Substitutions in a nanobody designed against a Fido domain-containing protein

Target, from Nitrosopumilales (possibly one domain of the protein): MIMSFFDGVLTPMDIIVVNRQFCEQLDEPYGLDDPEKLQEIVNEINSYNHLDDKEKAIQKACCLMAGLVFDQPFKNGNKRTSVAISLLLMRIHNYDIKGYKQEEKQKIFYELLENTMMKMEGDKTIRTDIEKFLRENITTI

Starting nanobody: EVQLVESGGGVVQPGGSLRLSCVASRINIGNLIMAWYRQTPGNQRDWLATIFVSGSIAYADSVKGRFTVSRDNAKNTVYLQMNSLRPEDTALYYCRDEVFDYWGQGTLVTVSS

Predicted starting complex, target first:
């Protein structure tokens, strides 16, 4: 198999290793409670490879944030893992979140993710609230 | 504490090649998502390439086909092989842990006649 040199390919192992390190950093118990859900999230992320770069950045980040934050396949660190890898995926496609390093922007962003965690199964706003935030704050690198 | 140290920079003629190294300490580089960036004076750091834990690699369009990333876990090192160098590749080159935001000090590459 020829490794892609145009698009980075995210795998479950990339997410697992990052989550474990976040858990170890705070001395929190690590666990992957739902490996099938994690694989579903990765499959959906890869299904966006046909889009232009801006839509790839938005849809991959939205999928990862919604999936990890709402479905919580890990025992701990779902939010931190989702943010870290989503920013990486957006950067690979030449996009960032405008003003992300500002404390006020981070507070708003993490409050959005907290609200997502508390939504009911089937609530359409699980995805659309995250997508709206990304579209309102996306900028080129 | 984690340290990343770049080396291998220098002066090279256009069309030449150079191999940069990034050695990690106090952390296993095989468990990191690592990247190469570069910076010219007065500009922000530009992303060049990312190597994932799986070994999958993404490249920026500006260097695709000319630069190659590889990793040697036994030496705890990530490499950037730069071929067909151009004057616009002149920059300070950094390696970075993409997730935990550790940066090296950089190594200077100058491409000039």

The target site was mostly helical. One stretch presented D14, V17, V18, Q21, F22 and Q25, another held L88, R91 and I92, and a loop contributed V9 to T11. The nanobody's CDR2 lay against that loop and D14, while CDR3 reached F22 and R91. Numbering is sequential along each chain, with no antibody scheme applied. All structures and outcomes here are model predictions, untested in the laboratory.

1. V53K with R96E was computed to be strongly unfavorable relative to the starting nanobody, which remained the current lead. Binder V53 had rested against target V17, a hydrophobic spot that may suit lysine poorly. R96E removed an apparent repulsion from target R91, but the mutant had no reliable pose, so neither substitution could be judged separately.

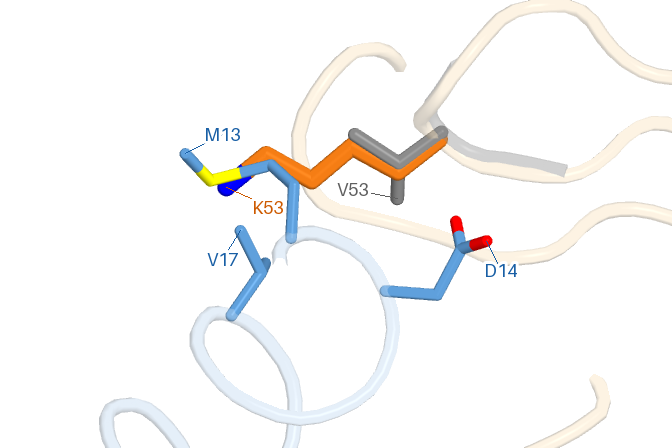
V53K overlaid on the earlier pose near target M13, D14 and V17, with the old side chain gray, the new one orange and target residues blue. Throughout, dashed lines are the polar contacts of just the one model drawn; the discussion ignores those that don't recur across predictions.

2. N31E with S56N was computed to be favorable and became the current lead. In CDR1, E31 kept the backbone hydrogen bond to target Q21 but lost contact with V17. In CDR2, N56 bonded to the target's V9 backbone, as serine had. These contacts did not explain the gain.

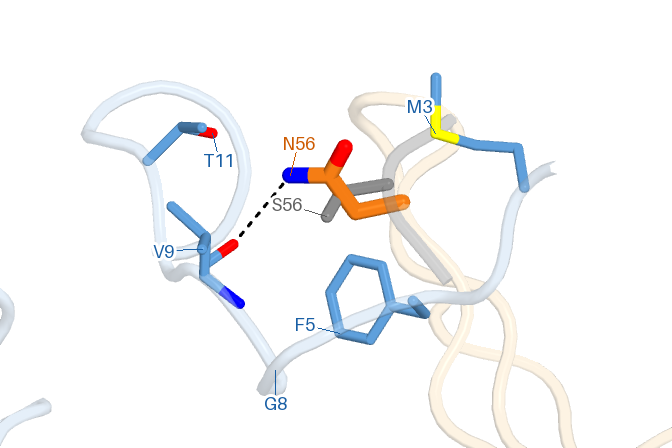
S56N beside target G8, V9 and T11.

3. For E98D and V99A in CDR3, the computed effect was favorable, and both were carried forward. D98 retained the contact with target L88 and the salt bridge to R91, while A99 still touched V18 but no longer F22. Binder Y37 and D97 gained hydrogen bonds to target R91 and Q21, although E31 and S54 lost theirs. The shorter side chains may have let neighbors settle differently.

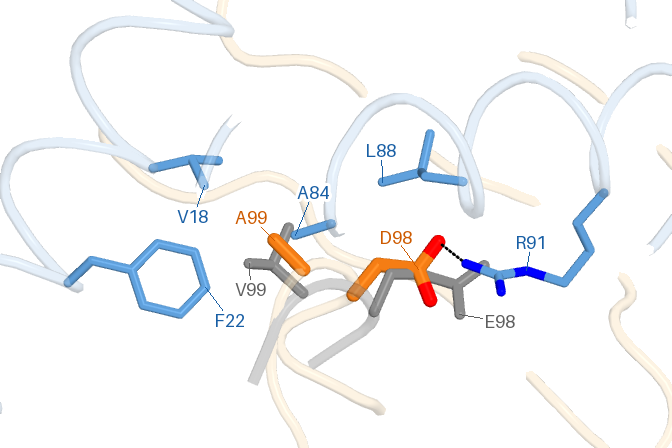
E98D and V99A with target V18, F22, L88 and R91.

4. A58G plus D98T was computed to be highly unfavorable against the current lead. Glycine largely gave up the alanine's contacts with target F6 and I92. Threonine still met L88, but being neutral it could not form the salt bridge to R91. The pose shifted and binder F52 left L88, plausibly because both supports weakened together.

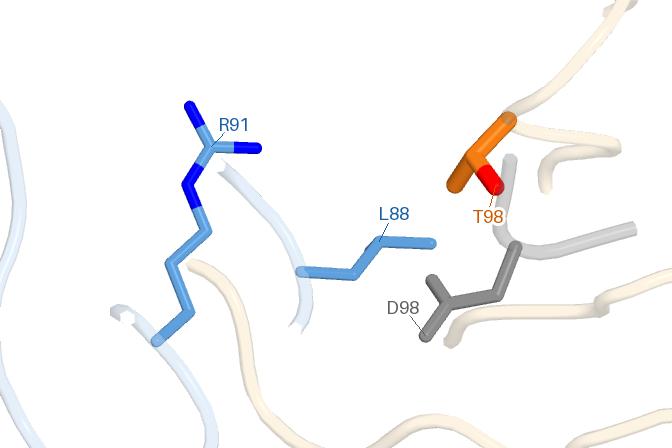
D98T next to target L88 and R91.

5. Combining S54D with F100Q was computed to be very unfavorable, with no dependable pose. Binder S54 had only grazed target T11 and D14, so aspartate there risked putting two acids together. F100 had covered target V18, Q21, F22 and Q25, a surface that a flexible amide would probably fill less well.

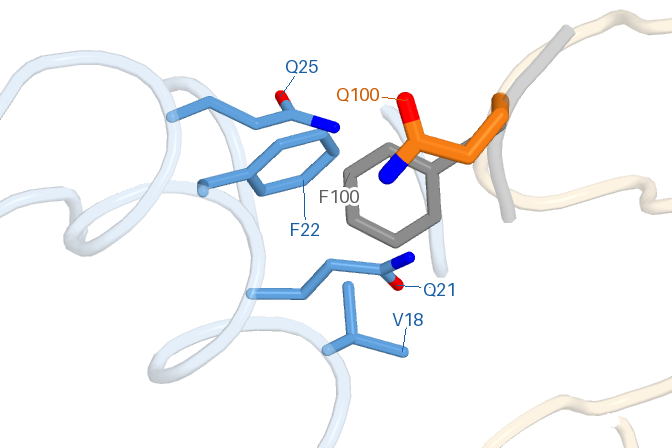
F100Q facing target V18, Q21, F22 and Q25.

6. S54T and F100N were together computed to be unfavorable. T54 made firmer contact with target T11, and N100 hydrogen-bonded to Q21 and Q25. However, the ring's contacts with V18 and F22 disappeared, as did bonds from binder D97 and Y102. The new polar interactions apparently did not repay those losses.

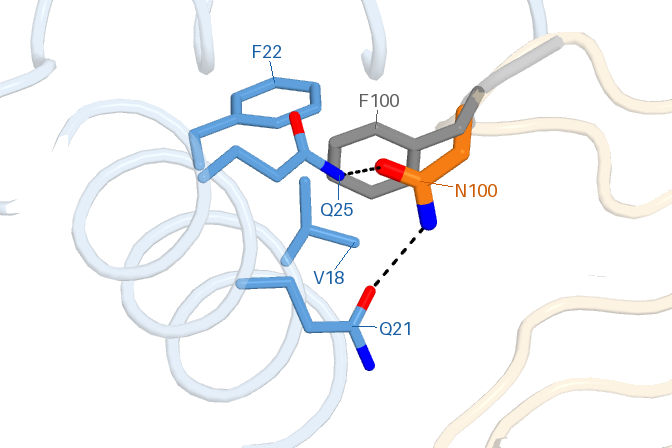
F100N among target V18, Q21, F22 and Q25.

7. The mutant with V53I and D98E was computed to be favorable and took over as the current lead. I53 kept valine's contacts with target M13, D14 and V17, perhaps filling the space better. The restored E98 kept its L88 contact and R91 salt bridge and added a backbone hydrogen bond to R91. Binder E31 and S54 regained backbone bonds to target Q21 and D14, while D97 and Y102 lost their bonds.

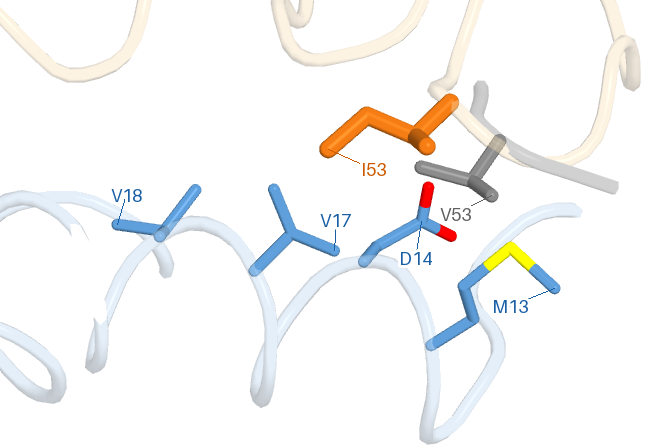
V53I against target M13, D14, V17 and V18.

8. I33V with F52H was computed to be sharply unfavorable, and no pose could be trusted. Binder I33 had spanned target V18 and L88, while F52 lay against V9, L10, D14 and L88. Shortening one and making the other polar probably weakened this largely hydrophobic center.

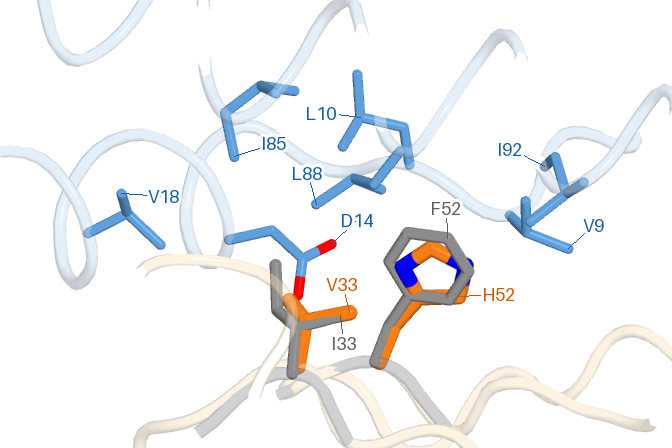
F52H and I33V overlaid on the earlier pose near target L10, D14, V18 and L88.

9. Pairing N56S with E98D gave a change computed to be unfavorable. D98 preserved all of glutamate's contacts. S56 still bonded to the target's V9 backbone but no longer nestled against that residue, and binder S54 lost its bond to D14. That hinted at CDR2 as the source of the cost.

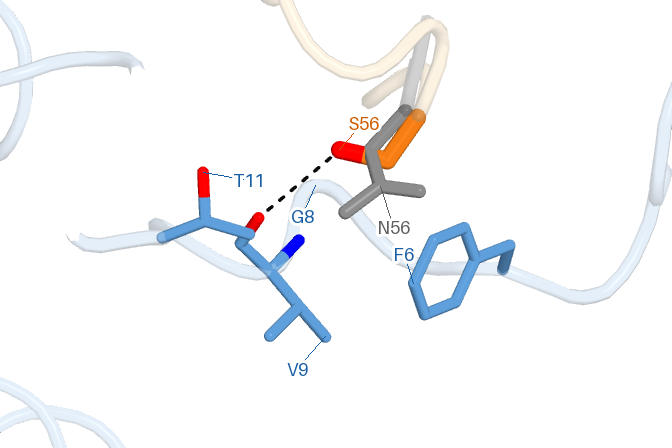
N56S near target F6, G8, V9 and T11.

10. F52S with R96D was computed to be heavily unfavorable, leaving the pose uncertain. Serine could hardly replace the ring's coverage of target V9, L10 and L88. As in mutant 1, an acid at binder position 96 should have complemented target R91, but any benefit or harm was masked by its partner substitution.

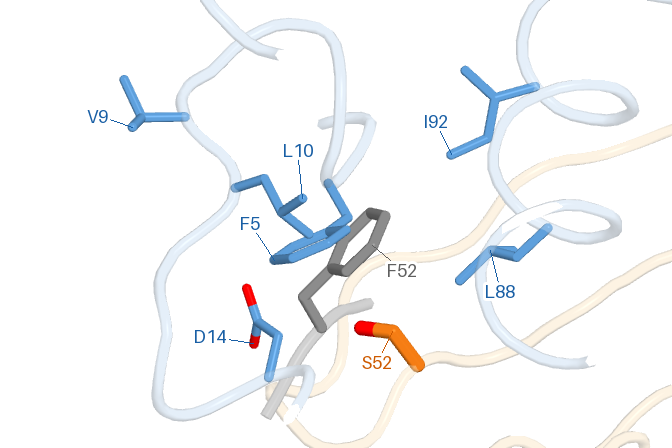
F52S with target V9, L10, D14 and L88.

11. N56S and Y102V were computed to be unfavorable as a pair. Binder Y102 had only brushed target Q25, and valine made no lasting contact. S56 again kept only its hydrogen bond to V9, and binder S54 again let go of target D14, supporting a preference for asparagine at 56. Binder A58 also left target I92, and binder D61 came near the like-charged target D53.

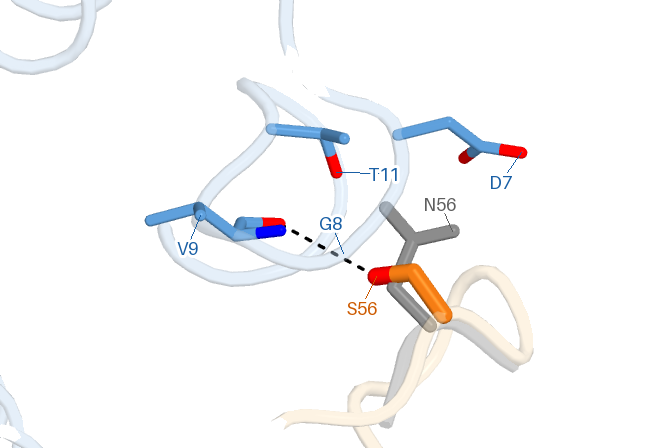
N56S alongside target D7, G8, V9 and T11.

12. The computed effect of E31H with F100I was strongly unfavorable. In the current lead, E31 touched target V17, formed a salt bridge with R20 and bonded to Q21 through the backbone, whereas histidine merely skimmed V17. I100 kept only a faint contact with Q21, and the pose moved. Hydrophobicity alone seemed insufficient at 100.

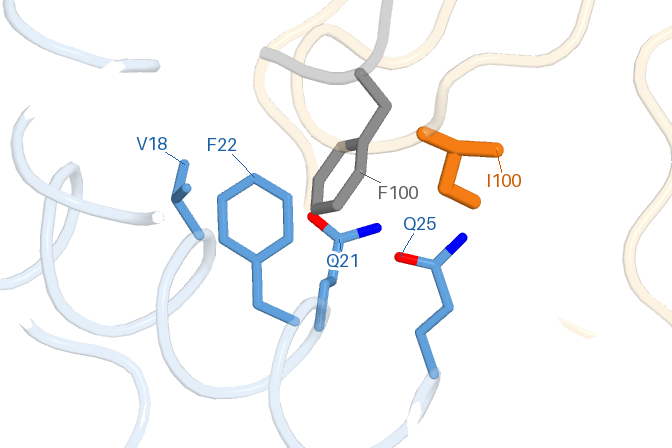
F100I beside target V18, Q21, F22 and Q25.

13. I53L plus F100M was computed to be markedly unfavorable. L53 met the same target residues as isoleucine, and M100 reached Q21, F22 and Q25 but missed V18. Binder E31 lost its V17 and Q21 contacts, and S54 its D14 bond. Even these conservative changes of shape appeared to disturb neighboring loops.

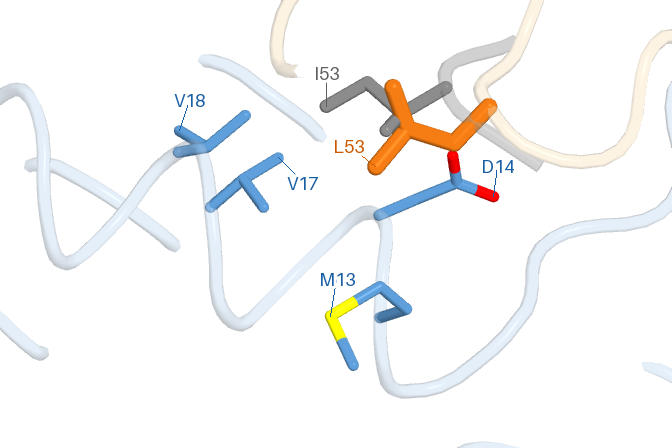
I53L against target M13, D14, V17 and V18.

14. I53Y with Y102K was computed to be very unfavorable. Y53 retained the contacts with target M13, D14 and V17, while K102 found no stable partner. Binder E31 withdrew from target V17 and Q21, and F100 from V18, despite new contacts elsewhere with R91. The bulky tyrosine may have displaced CDR1.

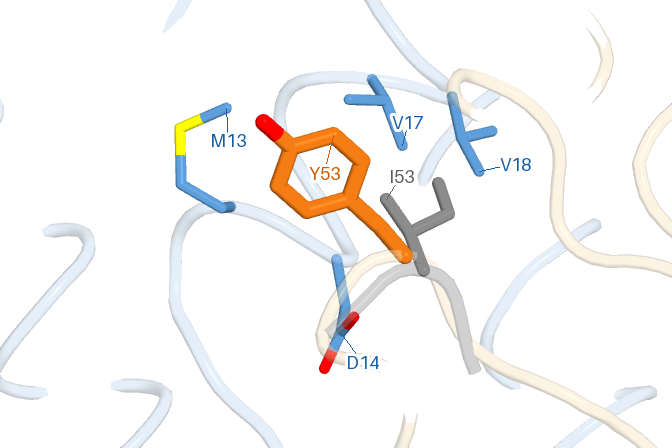
Y53, introduced by I53Y, near target M13, D14, V17 and V18.

15. Together, I53L and S54D were computed to be highly unfavorable, with no credible pose. Both binder positions had made backbone hydrogen bonds to target D14. Leucine had kept its bond in mutant 13, whereas both S54D mutants lacked a reliable pose, making repulsion from D14 a plausible but unisolated cause.

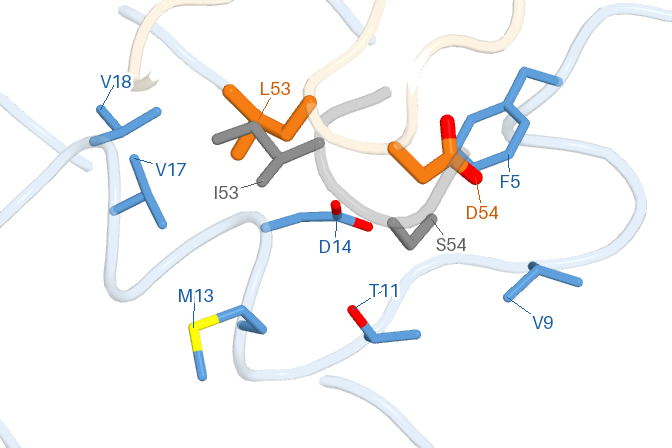
I53L and S54D with target T11, M13, D14 and V17.

16. A58V with F100S was computed to be strongly unfavorable. Binder A58 had fitted against target I92, but the larger valine only grazed the F6 to V9 stretch. S100 held no persistent contact, leaving the ring's former patch uncovered, and binder E31 and S54 lost contacts with target V17 and D14.

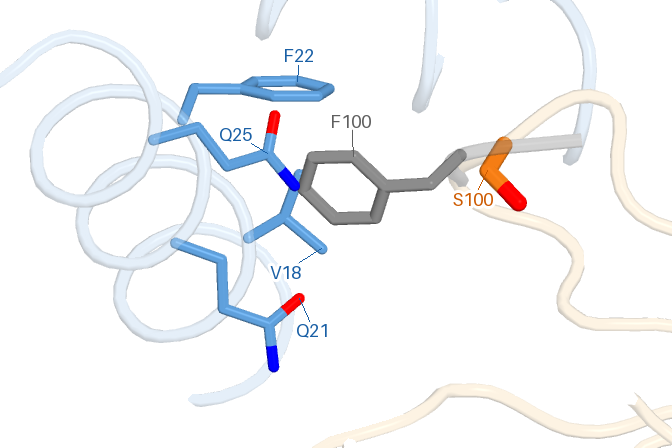
F100S opposite target V18, Q21, F22 and Q25.

The best design overall was mutant 7, computed to be far more favorable than the start and with a confidently predicted interface. It carried N31E, V53I, S56N and V99A, with position 98 back at glutamate.

Final sequence: EVQLVESGGGVVQPGGSLRLSCVASRINIGELIMAWYRQTPGNQRDWLATIFISGNIAYADSVKGRFTVSRDNAKNTVYLQMNSLRPEDTALYYCRDEAFDYWGQGTLVTVSS

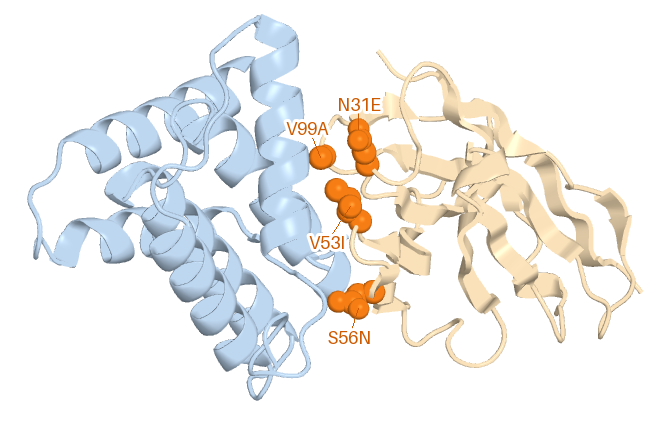
The final complex, with the target pale blue, the binder pale orange and side chains that differ from the start as orange spheres.

Because substitutions came in pairs, individual preferences remain inferences. The predictions favor a hydrophobic center, with binder F52 and I33 over target L10, V18 and L88, and W47 and a small A58 against I92. They favor phenylalanine at 100, covering target V18, Q21, F22 and Q25, with alanine accommodated beside it at 99. Position 53 appears to suit a beta-branched side chain, preferably isoleucine, against target M13 and V17.

Around that center, the predictions favor an acid at binder position 98 for target R91, glutamate at 31 near R20, asparagine at 56 on the V9 backbone, and serine at 54 beside D14. They argue against small or polar replacements for either phenylalanine, aliphatic replacements at 100, an acid at 54, and leucine, tyrosine or lysine at 53. Binder R96 stayed close to target R91 despite their like charges, and nothing here showed that reversing its charge would help.